How does a protein get a grip on a surface where grease and charge lie side by side? That was the problem posed by this site on the HTH bat-type domain-containing protein from Haloplanus aerogenes. A helix and the neighbouring strands presented leucines and aromatic rings among acidic and basic side chains. Covering a hydrocarbon generally pays, whereas taking water away from a charge has a cost.

Here is the target: MARIIPEDTENELMPRAKLRLSVPDAVWIHDISVDHPAVTFQVVATLSSEDNGIALLKVRTADPLPILTEIRERDDITDFDLLWKRDNVTMIQIETTNPLLLFPILKAGVPLQTPFEISDGTAVWVITTSSERLSALGTRLDQAGIEFAIEYVHNEPPDPAEQLLTDRQREVLLAAAAQGYYETPRRITLTELSNSLDIAKATGSDVLHRAEGKILTWFIEEYLSSSAALV

And here is the starting binder, a nanobody: EVQLVESGGGLVQAGGSLRLFCAASGFLVGSSDSAWLRQAPGKRREWVALISRRGITVYADSVKDRFTISRDNAKNTVSLQMNSLKPEDTAIYFCARKLKGQPLLWGQGTQVTVSS

Folding the sequences together gives this model.
């Protein structure tokens, strides 16, 4: 097999900012998150207009009933739909007349990247945008009275391969998959695969093990420890 | 008019079982979320169980695995099966309904008393 894996291409350094925002106490989720600091609210998707906001949320807690009832009893929550519940994760969709937290980012013309988390009165946003739009967002947050801190993330824009696997791990893993190493029964042995890549068997074994560990850990955390339901 | 009427309460020994019923009129139970709350003497009202319009059930930790909320759309009722009852389950139990844009509605309640 030819060794055709893209070389490391360093993405251009782009403004990629991590913002920690203090959720205003007028926003529906503030008091709930502060009163229940161990509960994590993950905003999976959101859609806002001038007067309304719709959000799809994962609520992670072992004791969801108090949280759900507090949310649905708020006057500014005009719709509440419990979509599914698995283990300690409850998925809800809500509609609010007060999408205050979302208003500054809309005014700045910056797409809000999801998912993001809210806990203990704090929201964490990771945003990739131009320096001009990031500055406009900061101004809009200030005008809205929203306290925030900007942290720069040195990483390039997200590339799943760069975030999870090294180039070597990606190369060996893709070759293994393509040649049937992961089939039952295998179409290729580790020795044969390593020879095809001109690497030692021990090297091939180590690289695959590390790649597999990263993928399995990520998959367990993303899909088996959290539940995304089709609606 | 819209009403909720609870029934099925009574006196039961610890370890026993009761089934509460909530009859709804003026609306369909399947069109909204339904819940049971309870209030012991001198204590705040607490949520016990909820069943969503999609049939998803959620329970307070104190009753998980002992209580089961269910809905019968044909009879327009919500019920609460209570097993392995404890003296601390003694309370007035209320059936509740929440509709979009409306205040929480609940009935007059039914007394459950669990003796040791």

Every structure and effect described here came from computation, not measurement. Residues are numbered sequentially along each chain, without an antibody scheme.

At the outset, the binder's framework Trp47 and its CDR2 residues Leu50 and Val58 gathered around Leu65 on the target helix. Other CDR2 residues met the target strand from Asp81 to Trp84, while CDR1 and CDR3 both reached target Arg72. Each mutant was made from the best design at that point, which we will call the parent.

The first mutant combined p.Ser52Asn in CDR2 with p.Lys98Arg in CDR3. Computationally, it bound very unfavorably compared with the parent. Binder Ser52 had rested against target Leu82, and binder Lys98 against target Arg72. The mutant could not be placed reliably, so its contacts were unknown. Both edits added bulk, making crowding plausible, but neither could be singled out, and neither was kept.

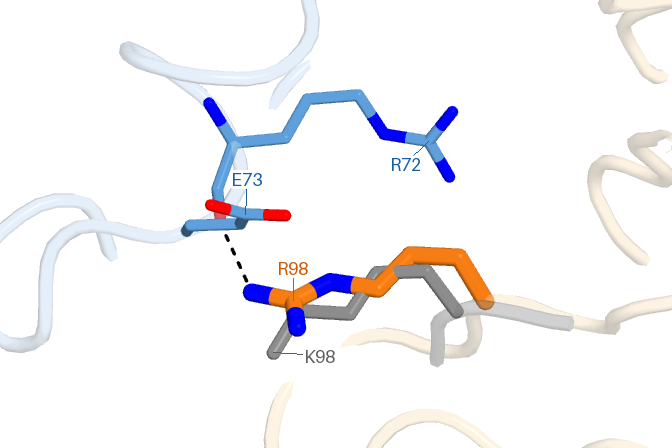
The p.Lys98Arg edit near target Arg72 and Glu73, with the old side chain gray, the new one orange and target residues blue. Here and below, any dashes link polar atoms that lie close in one sampled model; only those that persist from model to model count as bonds in the text.

After p.Leu50His in CDR2, the binder was predicted to bind more loosely. The leucine had lain against target Leu65, hydrocarbon on hydrocarbon. No dependable arrangement emerged for histidine, whose flat, polar ring probably made a poorer partner for that patch. The leucine stayed.

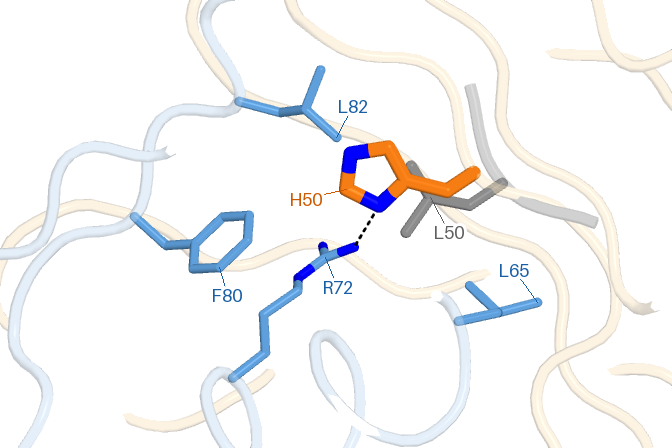
The p.Leu50His edit with target Leu65, Arg72, Phe80 and Leu82.

Judged against the parent, the mutant with p.Asp33Asn in CDR1 and p.Leu50Val in CDR2 had a far looser predicted hold. Binder Asp33 had formed a salt bridge with target Arg72, which neutral asparagine could not do, and valine had less reach toward target Leu65. Either might have mattered, but the modelled complex was too uncertain to say. Both were dropped.

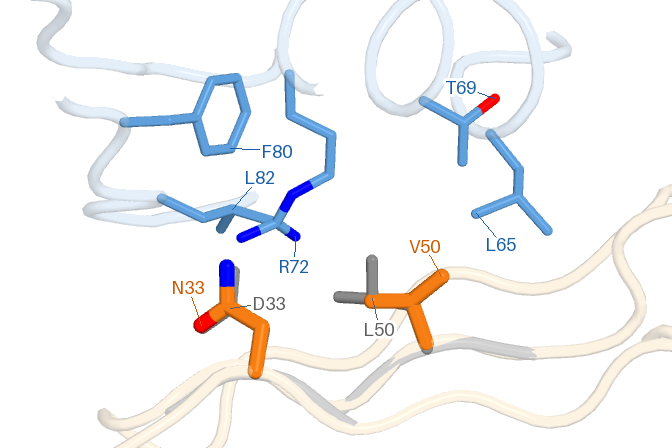
The p.Asp33Asn and p.Leu50Val edits, overlaid on the parent's pose, with target Leu65, Thr69, Arg72, Phe80 and Leu82.

In the calculations, the binder carrying p.Leu50Thr and p.Ser52Thr bound much less favorably than the parent. These CDR2 positions had touched target Leu65 and Leu82, respectively, and no trustworthy placement emerged afterward. Threonine made position 50 shorter and more polar, and position 52 bulkier, so either could have upset the fit against those leucines. The parent stood.

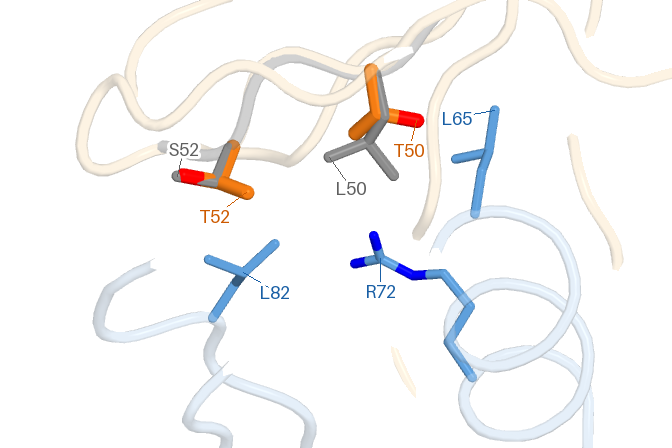
The p.Leu50Thr and p.Ser52Thr edits, overlaid on the parent's pose, with target Leu65, Arg72 and Leu82.

After p.Thr57Ile in CDR2, the binder was expected to bind about as before. Threonine had only grazed target Lys85, and isoleucine did the same, so the extra hydrocarbon apparently found little to cover. Binder Leu50 picked up a contact with target Arg72 without evident benefit, and the edit was not retained.

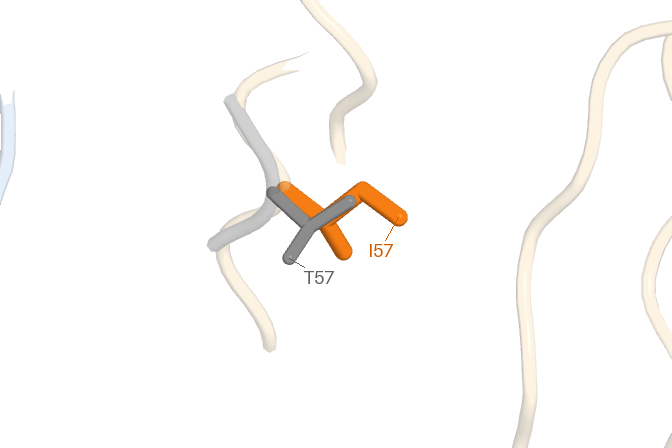
The p.Thr57Ile edit, with no target residue near enough to be drawn.

Set against the parent, the p.Ser52Ile mutant's computed hold was far looser. Serine had fitted beside target Leu82, while isoleucine left the binding geometry unresolved. You might expect a leucine to welcome a greasy neighbour, but that requires room, and this single edit suggested there was little. Serine remained.

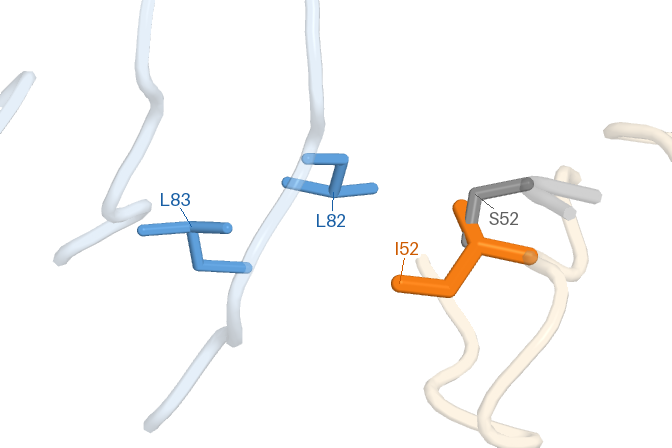
The p.Ser52Ile edit beside target Leu82 and Leu83.

Computationally, the binder carrying p.Arg53Pro in CDR2 bound far less favorably than the parent. The arginine had made a salt bridge to target Asp81, and the mutant found no convincing position. Proline both removed the charge and restricted the backbone, so the cost could have come from lost pairing, a distorted loop, or both. The edit was discarded.

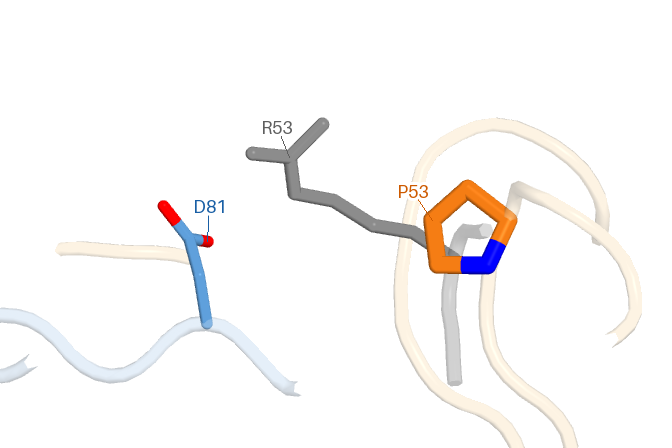
The p.Arg53Pro edit beside target Asp81.

Following p.Arg54Glu, next along the loop, predicted binding was looser. This arginine had also paired with target Asp81, while leaning on target Leu83. Glutamate's contacts could not be established, but an acid so near another acid would plausibly be repelled. The parent kept its arginine.

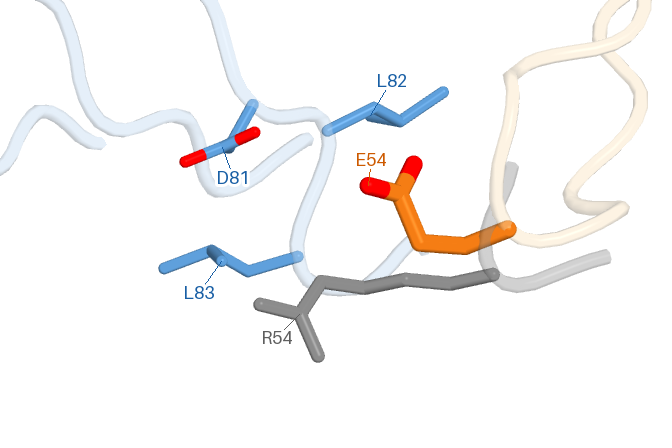
The p.Arg54Glu edit with target Asp81, Leu82 and Leu83.

Compared with the parent, the p.Ile56Arg mutant had a much weaker modelled grip. This CDR2 isoleucine had covered target Leu82, Leu83 and Trp84. Arginine yielded no reliable complex, presumably because a long, charged side chain suited that hydrophobic stretch poorly, and it was set aside.

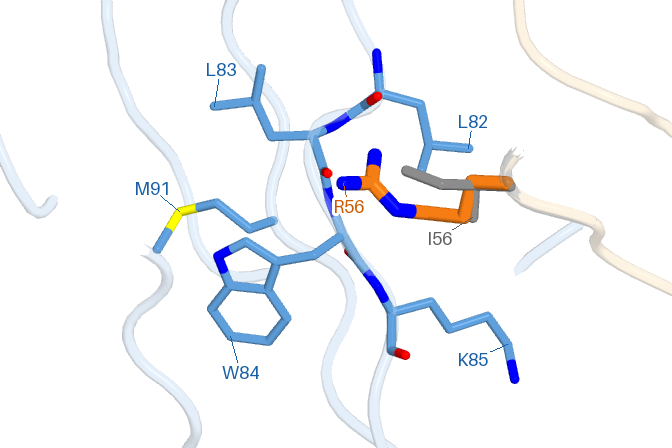
The p.Ile56Arg edit, overlaid on the parent's pose, with target Leu82, Leu83, Trp84, Lys85 and Met91.

The binder carrying p.Ser52Gly in CDR2 and p.Leu104Asp in CDR3 was computed to bind favorably compared with the parent. Glycine only brushed target Leu82, where serine had pressed against it, and binder position 104 had no consistent target contact before or after. The gains appeared elsewhere: the backbone of binder Lys98 hydrogen-bonded to target Arg72, and binder Lys100 to the backbone of target Arg72 and Arg74. Perhaps glycine let the loops settle differently, or perhaps aspartate shifted CDR3. The credit could not be divided, and both edits passed into the new parent.

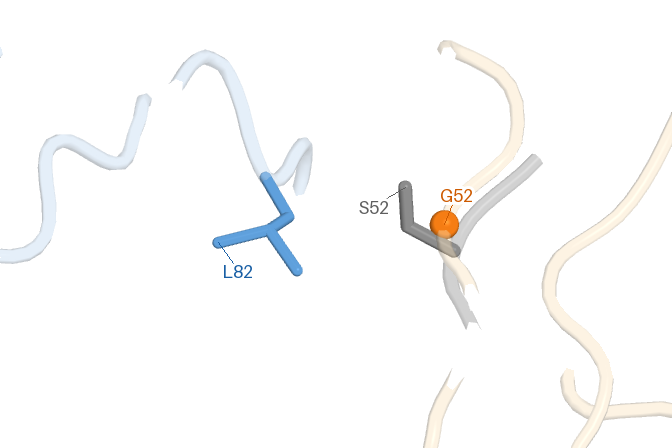
The p.Ser52Gly edit beside target Leu82.

After p.Ile56Val, the binder was predicted to bind tighter. Valine kept the contacts with target Leu82 and Trp84 but gave up Leu83 in this comparison, and binder Arg53 lost a hydrogen bond to the backbone of target Phe80. Those losses did not explain the improvement, although valine, unlike arginine, preserved the position's hydrophobic character. This mutant became the parent.

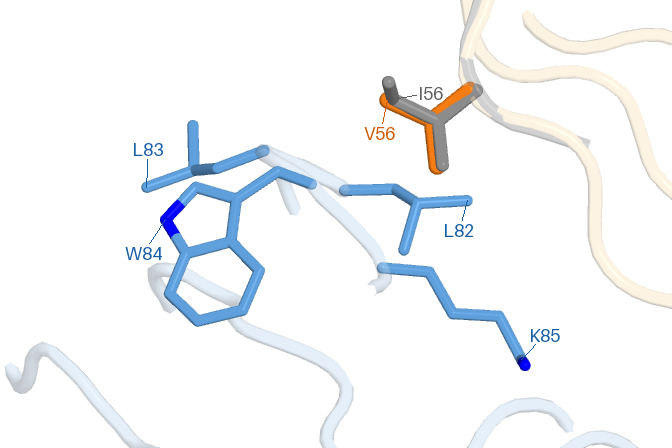
The p.Ile56Val edit with target Leu82, Leu83, Trp84 and Lys85.

Judged against that parent, the mutant with p.Arg54Trp and p.Thr57Asp had a far looser predicted hold. Binder Arg54 had bridged to target Asp81 and touched Leu83, while binder Thr57 had skimmed target Lys85. The new contacts were uncertain. Together the edits made CDR2 more negative near an acidic stretch of strand and added a bulky ring, either of which might have hurt. Neither went forward.

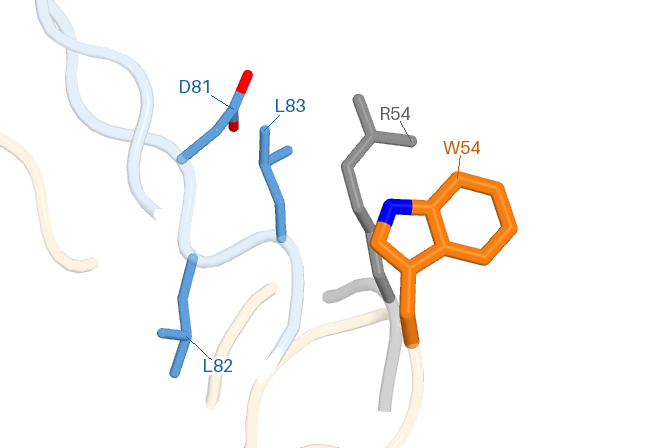
The p.Arg54Trp edit with target Asp81, Leu82 and Leu83.

By computation, the binder carrying p.Leu50Glu bound very unfavorably relative to the parent. Leucine had met target Leu65, whereas the mutant had no credible placement. Burying a carboxylate against hydrocarbon was probably costly, a reading consistent with the earlier histidine result. Leucine was retained.

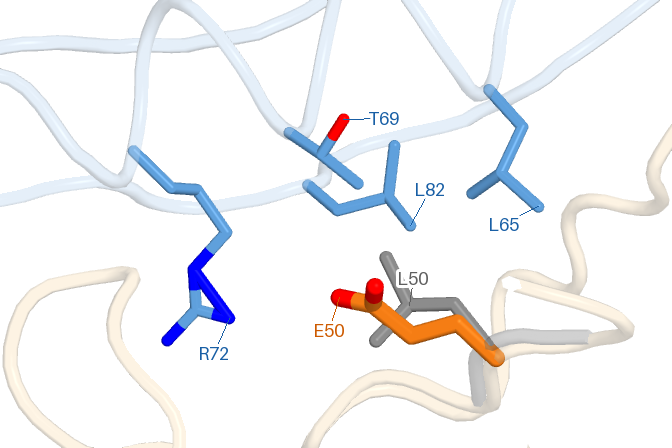
The p.Leu50Glu edit, overlaid on the parent's pose, with target Leu65, Thr69, Arg72 and Leu82.

After p.Gly52Thr in CDR2 and p.Leu99Asp in CDR3, the binder was expected to bind far more loosely. The old residues had made only glancing contact, with target Leu82 and Arg72 respectively, and the new ones could not be located with confidence. Renewed bulk at position 52 fitted the crowding explanation, though the aspartate might also have contributed. Both were left behind.

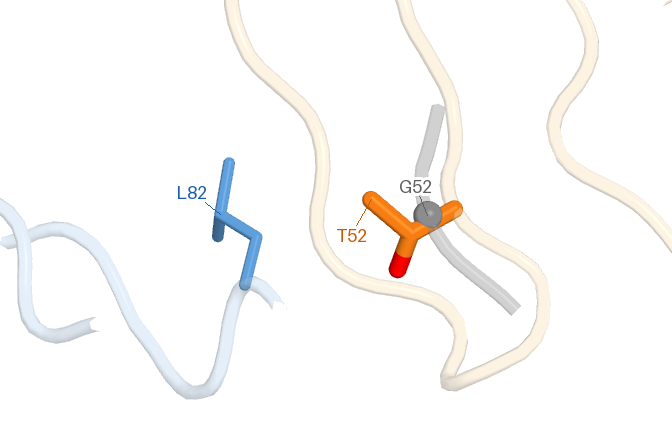
The p.Gly52Thr edit beside target Leu82.

Next to the parent, the mutant with p.Val58Thr in CDR2 and p.Leu99Ile in CDR3 had a much looser computed hold. Binder Val58 had nestled among target Pro64, Leu65, Leu68 and Leu82, while binder Leu99 had scarcely reached target Arg72. Threonine has nearly valine's shape but would bring a hydroxyl into that oily cluster. That made it the likelier cause, although paired edits and an unsettled structure left the question open. The parent was unchanged.

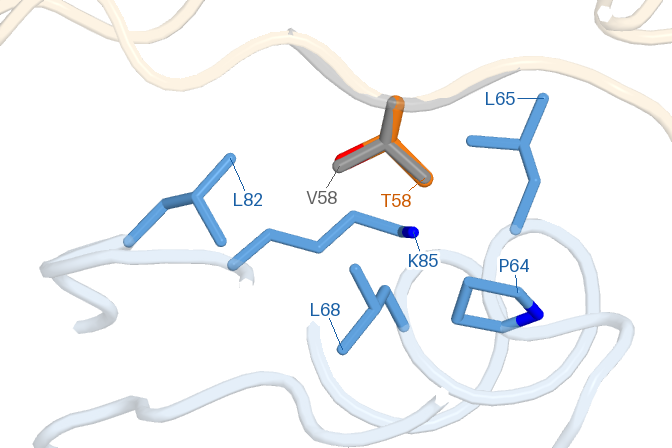
The p.Val58Thr edit, overlaid on the parent's pose, with target Pro64, Leu65, Leu68, Leu82 and Lys85.

Computationally, the binder carrying p.Lys100Arg in CDR3 bound much less favorably than the parent. Lysine had hydrogen-bonded to the backbone of target Arg72, Arg74 and Ile77, and lain against Ile77 and Thr78. Arginine instead bonded to the backbone of target Thr78 and rested on Thr78 and Asp79, while binder Lys98 lost its backbone hydrogen bond to target Arg72. The charge was the same, but the broad guanidinium group apparently could not sit where the compact ammonium group had. Lysine stayed.

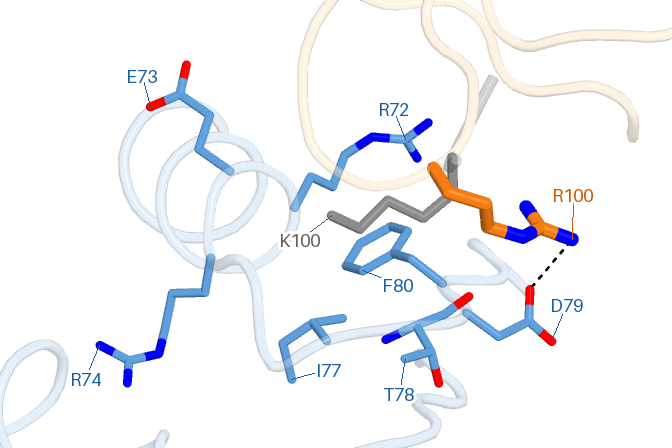
The p.Lys100Arg edit with target Arg72 to Arg74 and Ile77 to Phe80.

After p.Asp33Leu in CDR1, the binder was predicted to bind tighter. The salt bridge to target Arg72 gave way to packing against target Arg72, Phe80 and Leu82. Binder Trp47 also gained contact with target Arg72 and Glu73, and binder Leu50 with target Thr69. In exchange, binder Arg54 lost its salt bridge to target Asp81, binder Asp61 its packing against target Asp63, and binder Lys98 its backbone hydrogen bond to target Arg72. Covering more nonpolar surface seemingly outweighed those losses, and the edit was kept.

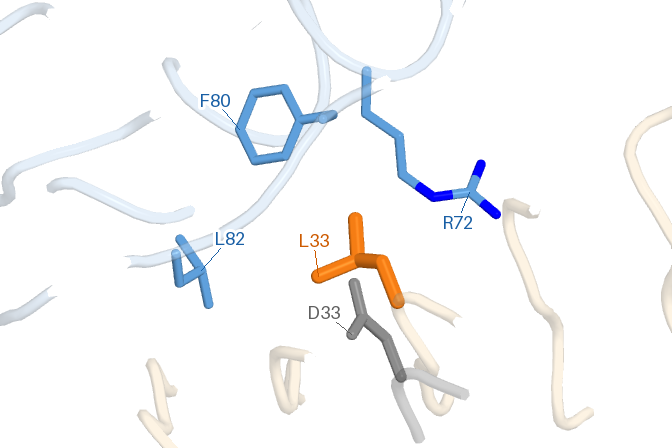
The p.Asp33Leu edit with target Arg72, Phe80 and Leu82.

That mutant was the best design overall, carrying p.Asp33Leu, p.Ser52Gly, p.Ile56Val and p.Leu104Asp. Its interface was modelled with confidence, and its predicted binding was far better than the starting binder's.

Here is its sequence: EVQLVESGGGLVQAGGSLRLFCAASGFLVGSSLSAWLRQAPGKRREWVALIGRRGVTVYADSVKDRFTISRDNAKNTVSLQMNSLKPEDTAIYFCARKLKGQPDLWGQGTQVTVSS

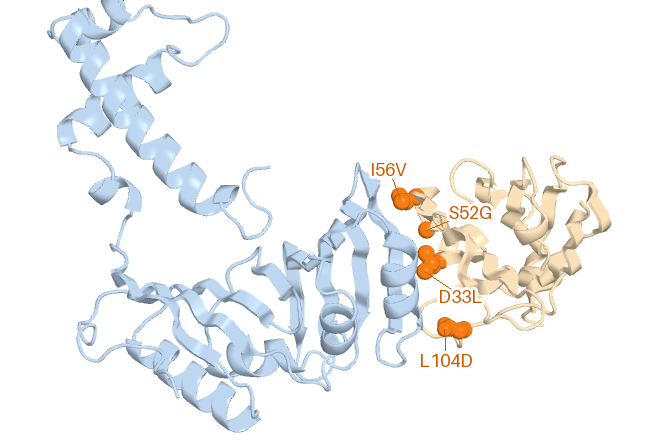
The whole final complex, with the target pale blue, the binder pale orange and side chains that differ from the start as orange spheres.

So what did this target want from a binder? The predictions favored a hydrophobic centre: binder Leu33 against target Arg72, Phe80 and Leu82, binder Trp47, Leu50 and Val58 on the target helix around Leu65, and a compact binder Val56 on the target strand from Leu82 to Trp84. Binder position 52 appeared to need very little bulk, although glycine was only tried alongside another edit.

Around that centre, they favored well-placed charges. In the final model, binder Arg53 paired with target Asp79 and Asp81, and binder Lys100 with target Glu95. Binder Lys98 hydrogen-bonded to the backbone of target Arg72 and Ile77, and binder Asp104, initially without a partner, formed a salt bridge with target Arg72.

On the binder, the predictions argued against polar or charged side chains at positions 50 and 56, and probably 58, as well as bulk at 52, proline at 53, an acid at 54, and even arginine for lysine at 100. They favored closely fitting hydrocarbon over the target's nonpolar patch, even where that meant giving up a salt bridge.